A nanobody against bacterial ribosomal protein bL17

The starting design was a nanobody that lay with all three of its binding loops against strands and neighbouring helices of bL17, a protein of the large ribosomal subunit. The structures and binding effects described here were computed, and experiments might show something different.

Target sequence: MRHRKAGKKLSRNASHRRALLRNLVTELLRHGRIKTTLAKAKAMQSVAEKMITLGKRGDLHARRQALSFIQSKDMVHELFDTIAARYADRHGGYTRVLKLGQRQGDAAHIAIIELVEEK

Starting nanobody: QVQLVESGGGLVQAGGSLRLSCAASRRISLDYDMAWFRQAPGKEREFVAKISGSGSFTTYGDSVKGRFTISRDKGKNTVYLQMDSLKPEDTAVYYCAAIEVASEYRLRPGDDYWGQGTQVTVSS

Predicted structure:
């Protein structure tokens, strides 16, 4: 059995971690809710809310910034044309994290991140 | 396996109200959305309402907005559909469903659980 220190075992290159966060944020916007570890839910929360803030701005520069991260043209259109409009009267707090407790086996803390329904 | 049992269906006059219940055989965790669908004879199954596992996010079909309310009993495995201002067009078999949210290892919703349905008939 391989035994590694948690720090070295948990280290991933920045490219891999960025790709994972991109996928999670994209699927959060697509489905409105996604289940993951608590750590990942918290890490993606600020990124997801930044994407929604870009959608609320709506200008070309904001759209290009969103495209550079999400990379799905259809999801950026959805973000700017539909999702952001839900939060026109809200200033932050577009997502919430719900703790589900620990997963059996590895005891990882599991959570749901979801878009807040406004109106 | 989770079993879902609908109840509260019946015959009601137009303009009346009914309250449907959906009882789960086991506690439904927060990672499931609970929903109501309906199907009239010869028509496709239609989305009616959904409530998130937390209870903080509800969604309604356009044809029932403002007339129907979905809710849940936090201490029990029961979801309700309050149906007010019923119309003959609301006549259908109503199904309860539990829909697992997507996860990082499965990026689309997982397996669904469905009840056997309860008949609602709205007479004019």
């Amino acid at each position: 059995m391989r035994h590694r220190k948690a720090g070295k075992k948990l280290s991933r290159n920045a490219s891999h971690r960025r790709a994972l966060l991109r996928n999670l944020v994209t699927e959060l916007l697509r489905h409105g809710r996604i289940k993951t570890t608590l750590a990942k839910a918290k890490a993606m929360q600020s990124v997801a809310e930044k994407m929604i803030t870009l959608g609320k701005r709506g200008d070309l520069h904001a759209r290009r910034q969103a495209l550079s991260f999400i990379q799905s043209k259809d999801m950026v259109h959805e973000l700017f044309d539909t999702i952001a409009a839900r939060y026109a009267d809200r200033h932050g707090g577009y997502t919430r994290v719900l703790k589900l407790g620990q997963r059996q086996g590895d005891a990882a803390h599991i959570a749901i991140i979801e878009l807040v329904e406004e109106k | 396996q989770v079993q879902l049992v609908e109840s509260g269906g019946g015959l009601v006059q137009a303009g009346g109200s009914l309250r449907l219940s959906c009882a789960a055989s086991r506690r439904i965790s927060l990672d499931y959305d609970m929903a109501w669908f309906r199907q009239a004879p010869g028509k496709e199954r239609e989305f009616v309402a959904k409530i998130s596992g937390s209870g903080s996010f509800t969604t309604y079909g356009d044809s029932v907005k403002g007339r129907f309310t979905i809710s849940r009993d936090k201490g029990k495995n029961t979801v309700y559909l309050q149906m007010d201002s019923l119309k003959p067009e609301d006549t259908a078999v109503y199904y309860c469903a539990a829909i697992e949210v997507a996860s990082e290892y499965r990026l689309r919703p997982g397996d669904d659980y469905w009840g056997q349905g309860t008949q609602v008939t709205v007479s004019s």

Residues are numbered sequentially along each chain, without an antibody numbering scheme. The binder's CDR3 made backbone hydrogen bonds with the target strand at Lys35, while its Asp31, Asp33, Glu100 and Glu104 formed salt bridges with the target's Arg33, Lys35 and Lys40. Serines in CDR2 hydrogen-bonded to the target's Glu114. Each variant was compared with the parent sequence, meaning the best nanobody found up to that point.

The first variant changed Leu30 to Phe in CDR1 and Gly53 to Asp in CDR2. Leu30 had rested on the target's Leu100 and made a backbone hydrogen bond to its Arg33, which Gly53 only grazed. The modelled interaction got weaker, and no reliable pose emerged. Either larger side chain may have crowded the interface, but their effects could not be separated.

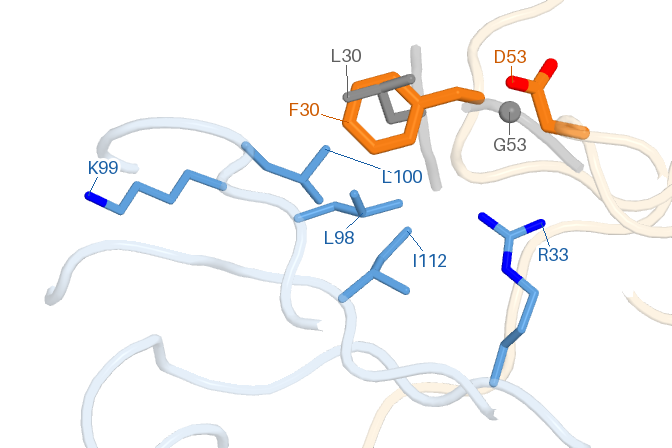
Leu30 to Phe and Gly53 to Asp are shown near target Arg33 and Leu100, with old side chains in gray, new ones in orange and target residues in blue. Dashes in these pictures mark polar contacts in a single prediction; only those that persist from model to model count as bonds in the text.

In CDR3, Ala102, whose backbone paired with that of the target's Lys35, was changed to Leu. This variant was expected to be a weaker binder and could not be placed with confidence. Where backbones meet closely, a long branched side chain may have no room.

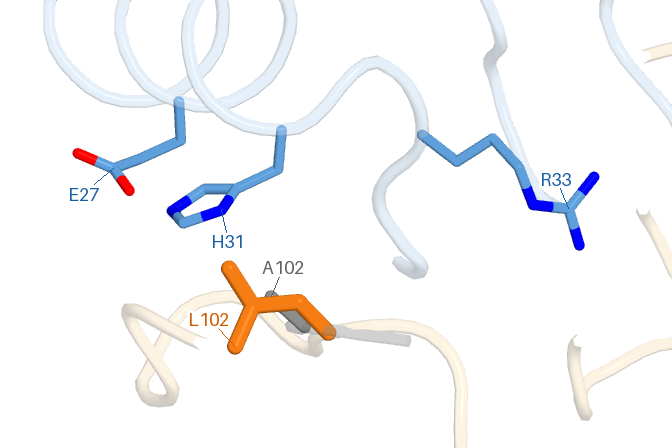
Ala102 to Leu is shown with target Glu27, His31 and Arg33.

Glu104 to Gln altered a CDR3 residue that hydrogen-bonded to the target's Thr36 and Lys35 backbone and formed a salt bridge with its Lys40. The modelled interaction weakened, leaving the pose uncertain. Glutamine has nearly the shape of glutamate but no charge, so loss of the salt bridge was the likely cause.

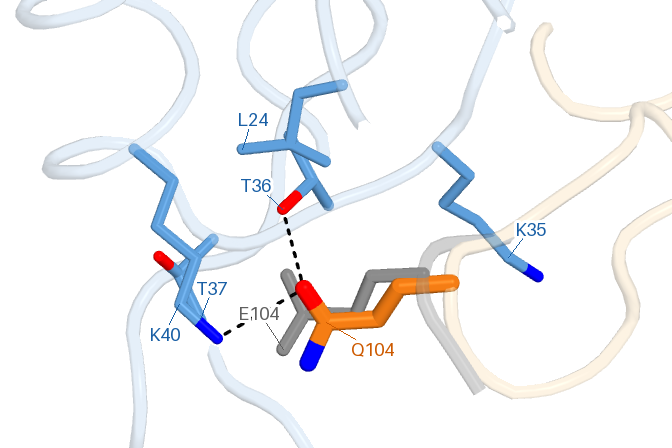
Glu104 to Gln is shown with target Lys35, Thr36 and Lys40.

Leu107, also in CDR3, lay against the target's helical Glu27 and made a backbone hydrogen bond to its His31. Changing it to Tyr gave what was expected to be a weaker binder, with no dependable placement. The long, rigid ring may have fitted poorly against the helix.

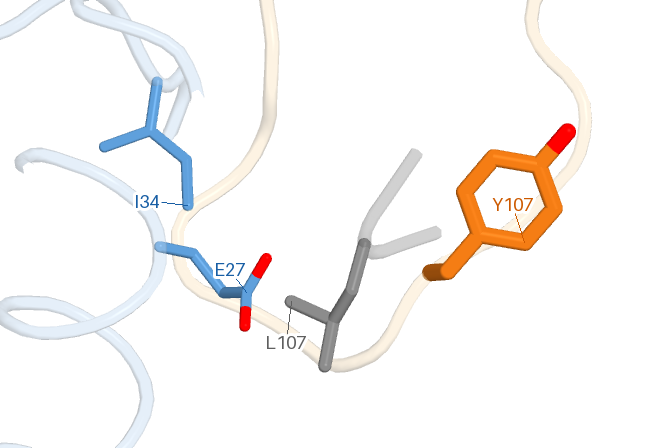
Leu107 to Tyr, laid onto the earlier design's pose, is shown with target Glu27 and Ile34.

The next variant combined Phe57 to Trp in CDR2 with Ala102 to Pro. Phe57 had touched the target's Glu117, and Ala102 had paired with its Lys35 backbone. The modelled interaction got stronger, and this became the parent sequence. Trp57 spread across the target's Ile83, Arg86, Tyr87, Leu115, Val116 and Glu117, and the binder's adjacent Thr58 gained a backbone hydrogen bond to that arginine. Pro102 kept the backbone pairing and leaned on the target's His31. The broad indole probably buried more surface, and proline may have stiffened the loop without leucine's reach, though neither mutation was tested alone.

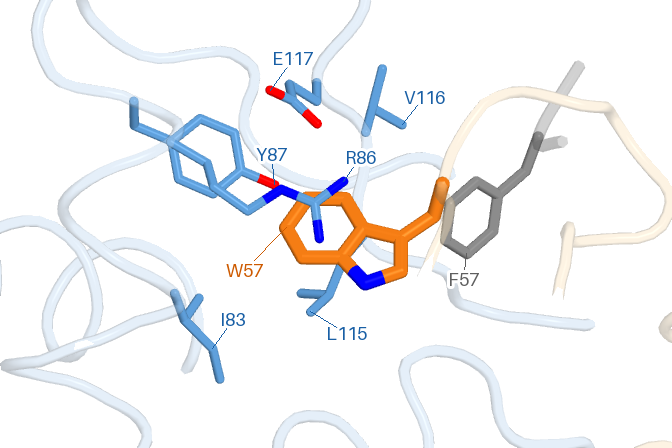
Phe57 to Trp is shown with target Ile83, Arg86, Tyr87 and Leu115 to Glu117.

Val101, a CDR3 residue resting on the target's Arg33 and Ile34, was then changed to Leu. The result was expected to be a weaker binder, and its position on the target was unresolved. Valine suits an extended backbone, and the longer leucine may have disturbed the close approach to the target strand.

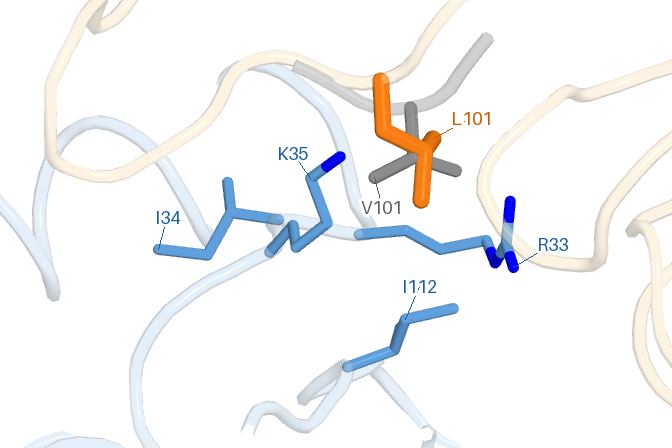
Val101 to Leu is shown with target Arg33, Ile34 and Lys35.

Ser56 to Thr in CDR2 was paired with Glu104 to Asp. Ser56 had hydrogen-bonded to the target's Arg96 and Glu114, while Glu104 touched its Leu24 and bonded to its Lys35, Thr36 and Lys40. The modelled interaction stayed about the same, and the parent sequence was retained. Asp104 preserved the glutamate's contacts, whereas Thr56 lost the serine's hydrogen bonds, so a gain and a loss may have cancelled.

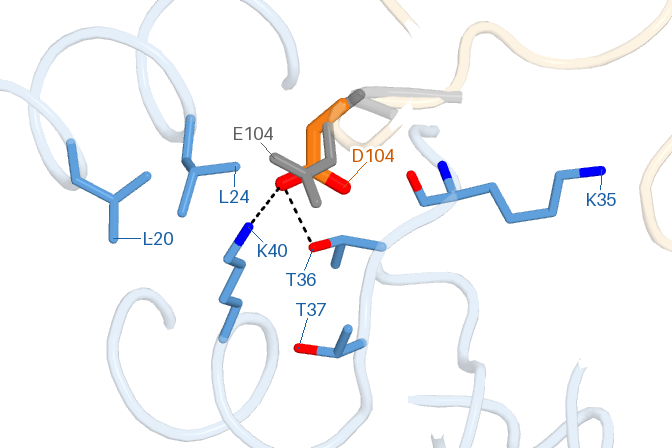
Glu104 to Asp is shown with target Leu24, Lys35, Thr36 and Lys40.

Glu104 to Asp was also made alone, shortening the same partner of the target's Lys35, Thr36 and Lys40. This time the modelled interaction strengthened, and the mutation was carried forward. Asp104 kept the hydrogen bonds and salt bridge but no longer touched the target's Leu24. With no contact gained, the reason was unclear, although a shorter side chain gives up less freedom on binding. The comparison suggested that Thr56 had offset the benefit in the paired variant.

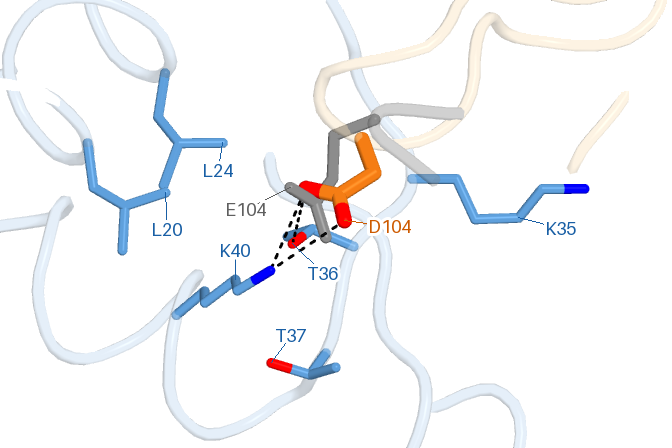
Glu104 to Asp, as a single mutation, is shown with target Leu20, Leu24, Thr36 and Lys40.

Ser52 to Leu and Gly53 to Thr enlarged CDR2 residues beside the target's Arg33, which the serine touched and the glycine barely reached. The modelled interaction was essentially unchanged, and neither mutation was kept. The new residues met the arginine much as the old ones had, so the extra bulk apparently found nothing more to grip.

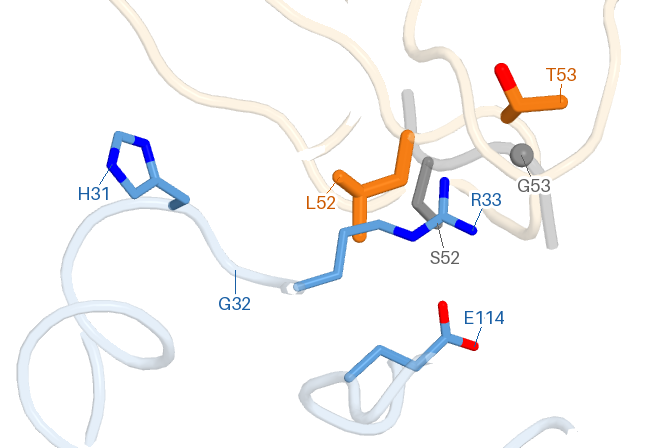
Ser52 to Leu and Gly53 to Thr are shown with target His31, Arg33 and Glu114.

Trp57 to Asn replaced the ring that covered the target's Arg86, Tyr87 and Leu115 to Glu117. The variant was expected to be a weaker binder. Asn57 hydrogen-bonded to the target's Leu115 backbone and touched its Glu117, but the binder's Ser56 and Thr58 lost backbone hydrogen bonds. A small polar group seemed a poor exchange for broad packing.

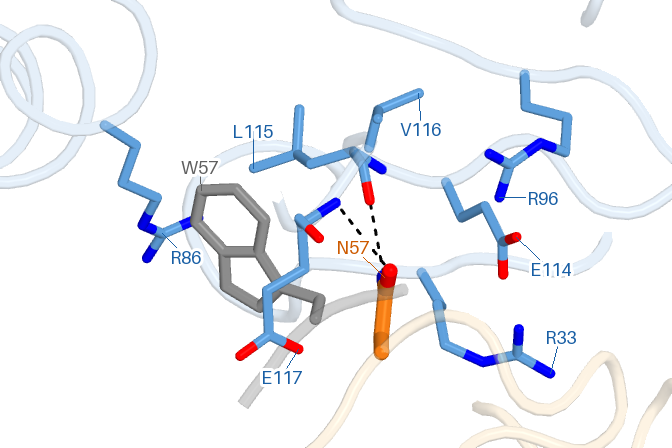
Trp57 to Asn is shown with target Arg86, Leu115, Val116 and Glu117.

Ser54, a CDR2 residue hydrogen-bonded to the target's Glu114, was changed to Thr. The modelled interaction got stronger, making this the new parent sequence. Thr54 kept the hydrogen bond and also packed against the glutamate, probably because its methyl group added contact without displacing the hydroxyl.

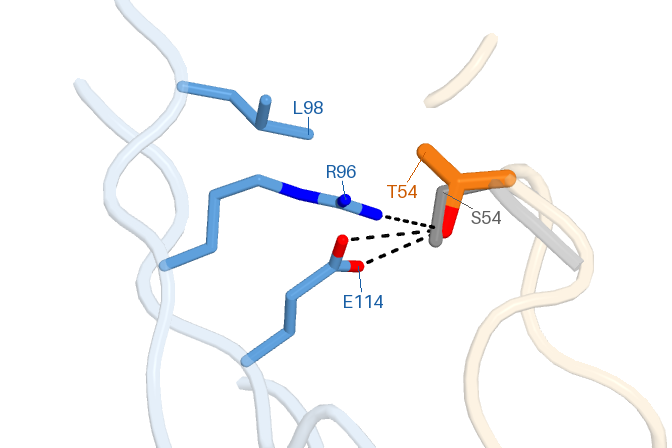
Ser54 to Thr is shown with target Arg96, Leu98 and Glu114.

Ser103 to Thr made the same substitution in CDR3, where the serine lay against the target's Lys35. Here the modelled interaction got weaker. Thr103 still touched the lysine, but the binder's Tyr105 lost contact with the target's Thr36 and Ile110, and Trp57 with its Ile83. The added branch may have shifted the loop.

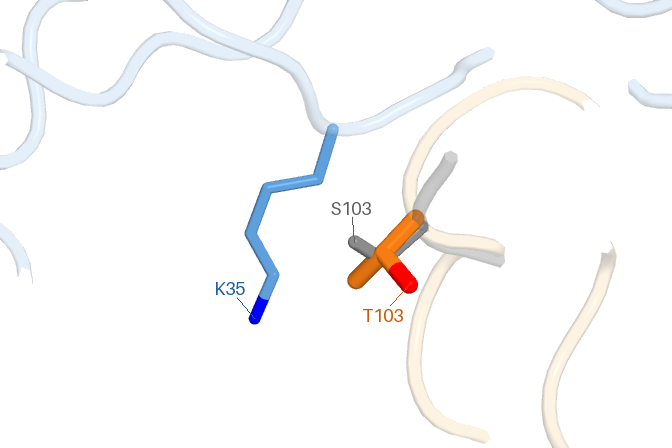
Ser103 to Thr is shown with target Lys35.

In CDR1, Asp31 to Glu lengthened a salt-bridge partner of the target's Lys35. The modelled interaction held roughly level, so the aspartate stayed. Glu31 kept the bridge and reached the target's Leu100, while the binder's Tyr105 lost packing. Either acid appeared to serve.

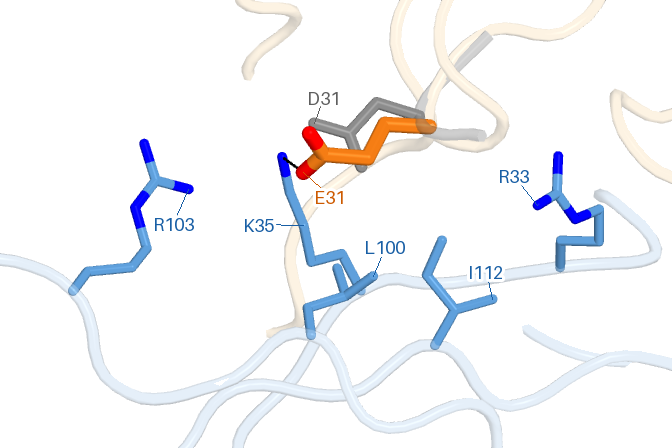
Asp31 to Glu is shown with target Lys35, Leu100 and Ile112.

Trp57 to Met put a flexible hydrophobic chain in place of the ring spanning the target's Ile83, Arg86, Tyr87 and Leu115 to Glu117. The modelled interaction weakened. Met57 touched only the target's Gly32 and Glu117, and nearby CDR2 contacts lapsed. Hydrophobicity alone was apparently no substitute for the indole's broad face.

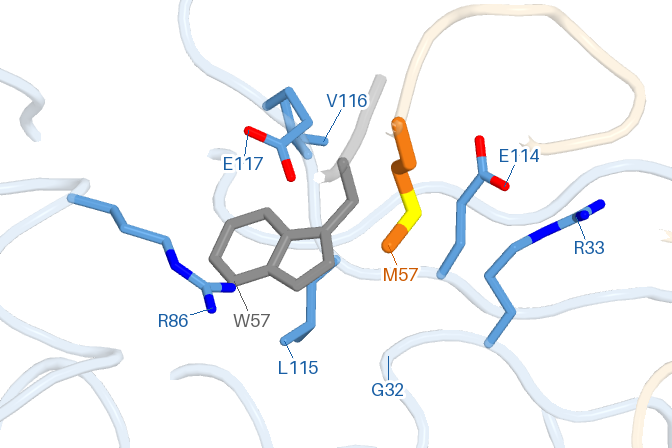
Trp57 to Met is shown with target Gly32, Arg86 and Glu117.

Ser56 was then changed to Leu. The serine had hydrogen-bonded to the target's Glu114, touched its Val116 and paired with its Glu117 backbone. A weaker binder was expected from this change, and Leu56 only brushed the target's Arg96 and Glu117. Since threonine had also lost the hydrogen bonds, the site probably needed small size as well as a hydroxyl.

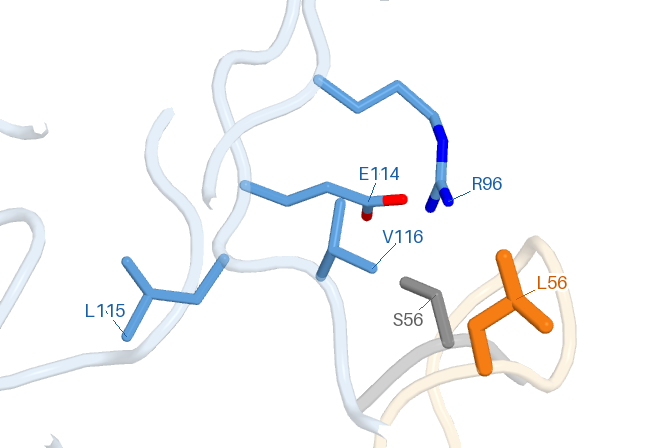
Ser56 to Leu is shown with target Arg96, Glu114 and Val116.

Gly55 to Lys was combined with Trp57 to Leu, both in CDR2. The glycine had barely met the target's Glu118, while the tryptophan covered the patch around its Tyr87 and Leu115. The modelled interaction got weaker. Lys55 lay against the target's like-charged Arg96, and Leu57 reached only its Gly32 and Glu117. Losing the ring was a plausible cause, given the asparagine and methionine variants, but the lysine may have contributed.

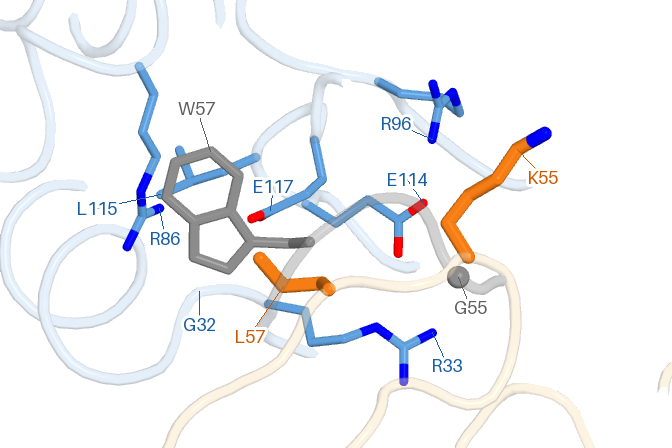
Gly55 to Lys and Trp57 to Leu are shown with target Gly32, Arg96 and Glu117.

Another variant joined Ser52 to Thr with Tyr105 to Glu in CDR3. The serine had rested on the target's Arg33, and the tyrosine on its Thr36 and Ile110. This design was expected to be a stronger binder, and both mutations entered the parent sequence. Thr52 stayed on the arginine, while Glu105 touched the target's Thr36 and Thr37 and formed salt bridges with its Lys40 and Arg103. The added charge pairing offered a likely explanation, although the mutations were not tested separately.

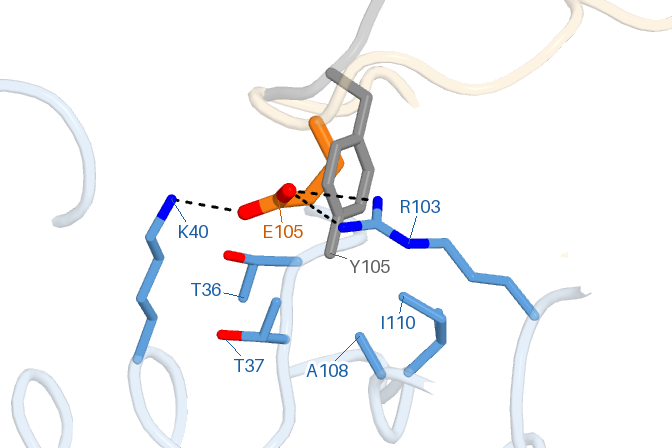
Tyr105 to Glu is shown with target Thr36, Thr37, Lys40 and Arg103.

Asp112 to Ala changed a CDR3 residue that had no lasting contact with the target. The modelled interaction grew stronger, and the alanine was kept. It made no steady contact either, so direct contacts did not explain the result. Small packing shifts at the binder's Val101, Pro102 and Asp104 suggested that the loop had settled differently.

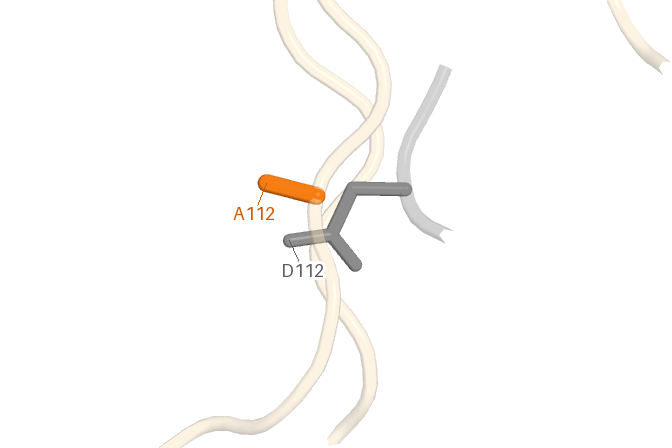
Asp112 to Ala is shown, with no target residue close enough to be drawn.

That variant was the best overall, with a confidently predicted interface, and was expected to be a far stronger binder than the starting design. It carried Thr52, Thr54, Trp57, Pro102, Asp104, Glu105 and Ala112.

Final nanobody: QVQLVESGGGLVQAGGSLRLSCAASRRISLDYDMAWFRQAPGKEREFVAKITGTGSWTTYGDSVKGRFTISRDKGKNTVYLQMDSLKPEDTAVYYCAAIEVPSDERLRPGDAYWGQGTQVTVSS

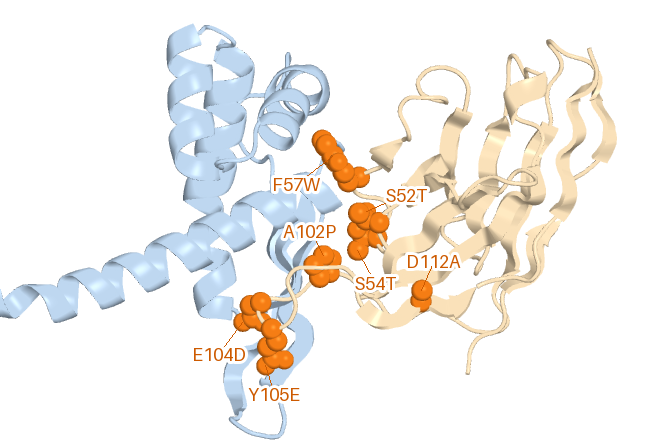
The whole final complex is shown with the target in pale blue, the binder in pale orange and side chains that differ from the start as orange spheres.

The predictions favored a binder that paired its backbone with the target strand at Lys35 and met the surrounding positive charges with acids. Binder positions 31 and 100 served the target's Lys35, position 33 its Arg33, position 104 its Lys40 and position 105 its Arg103, with aspartate preferred at 104. Along the strand, the compact Val101, Pro102 and Ser103 suited the binder. In CDR2, the predictions favored Trp57 across the target's Ile83, Arg86, Tyr87 and Leu115 to Glu117, with Thr54 and Ser56 offering hydroxyls to its Glu114. They argued against removing the charge at binder position 104, putting a smaller non-aromatic residue at 57, or adding bulk through leucine at 56, 101 or 102, threonine at 103 or tyrosine at 107.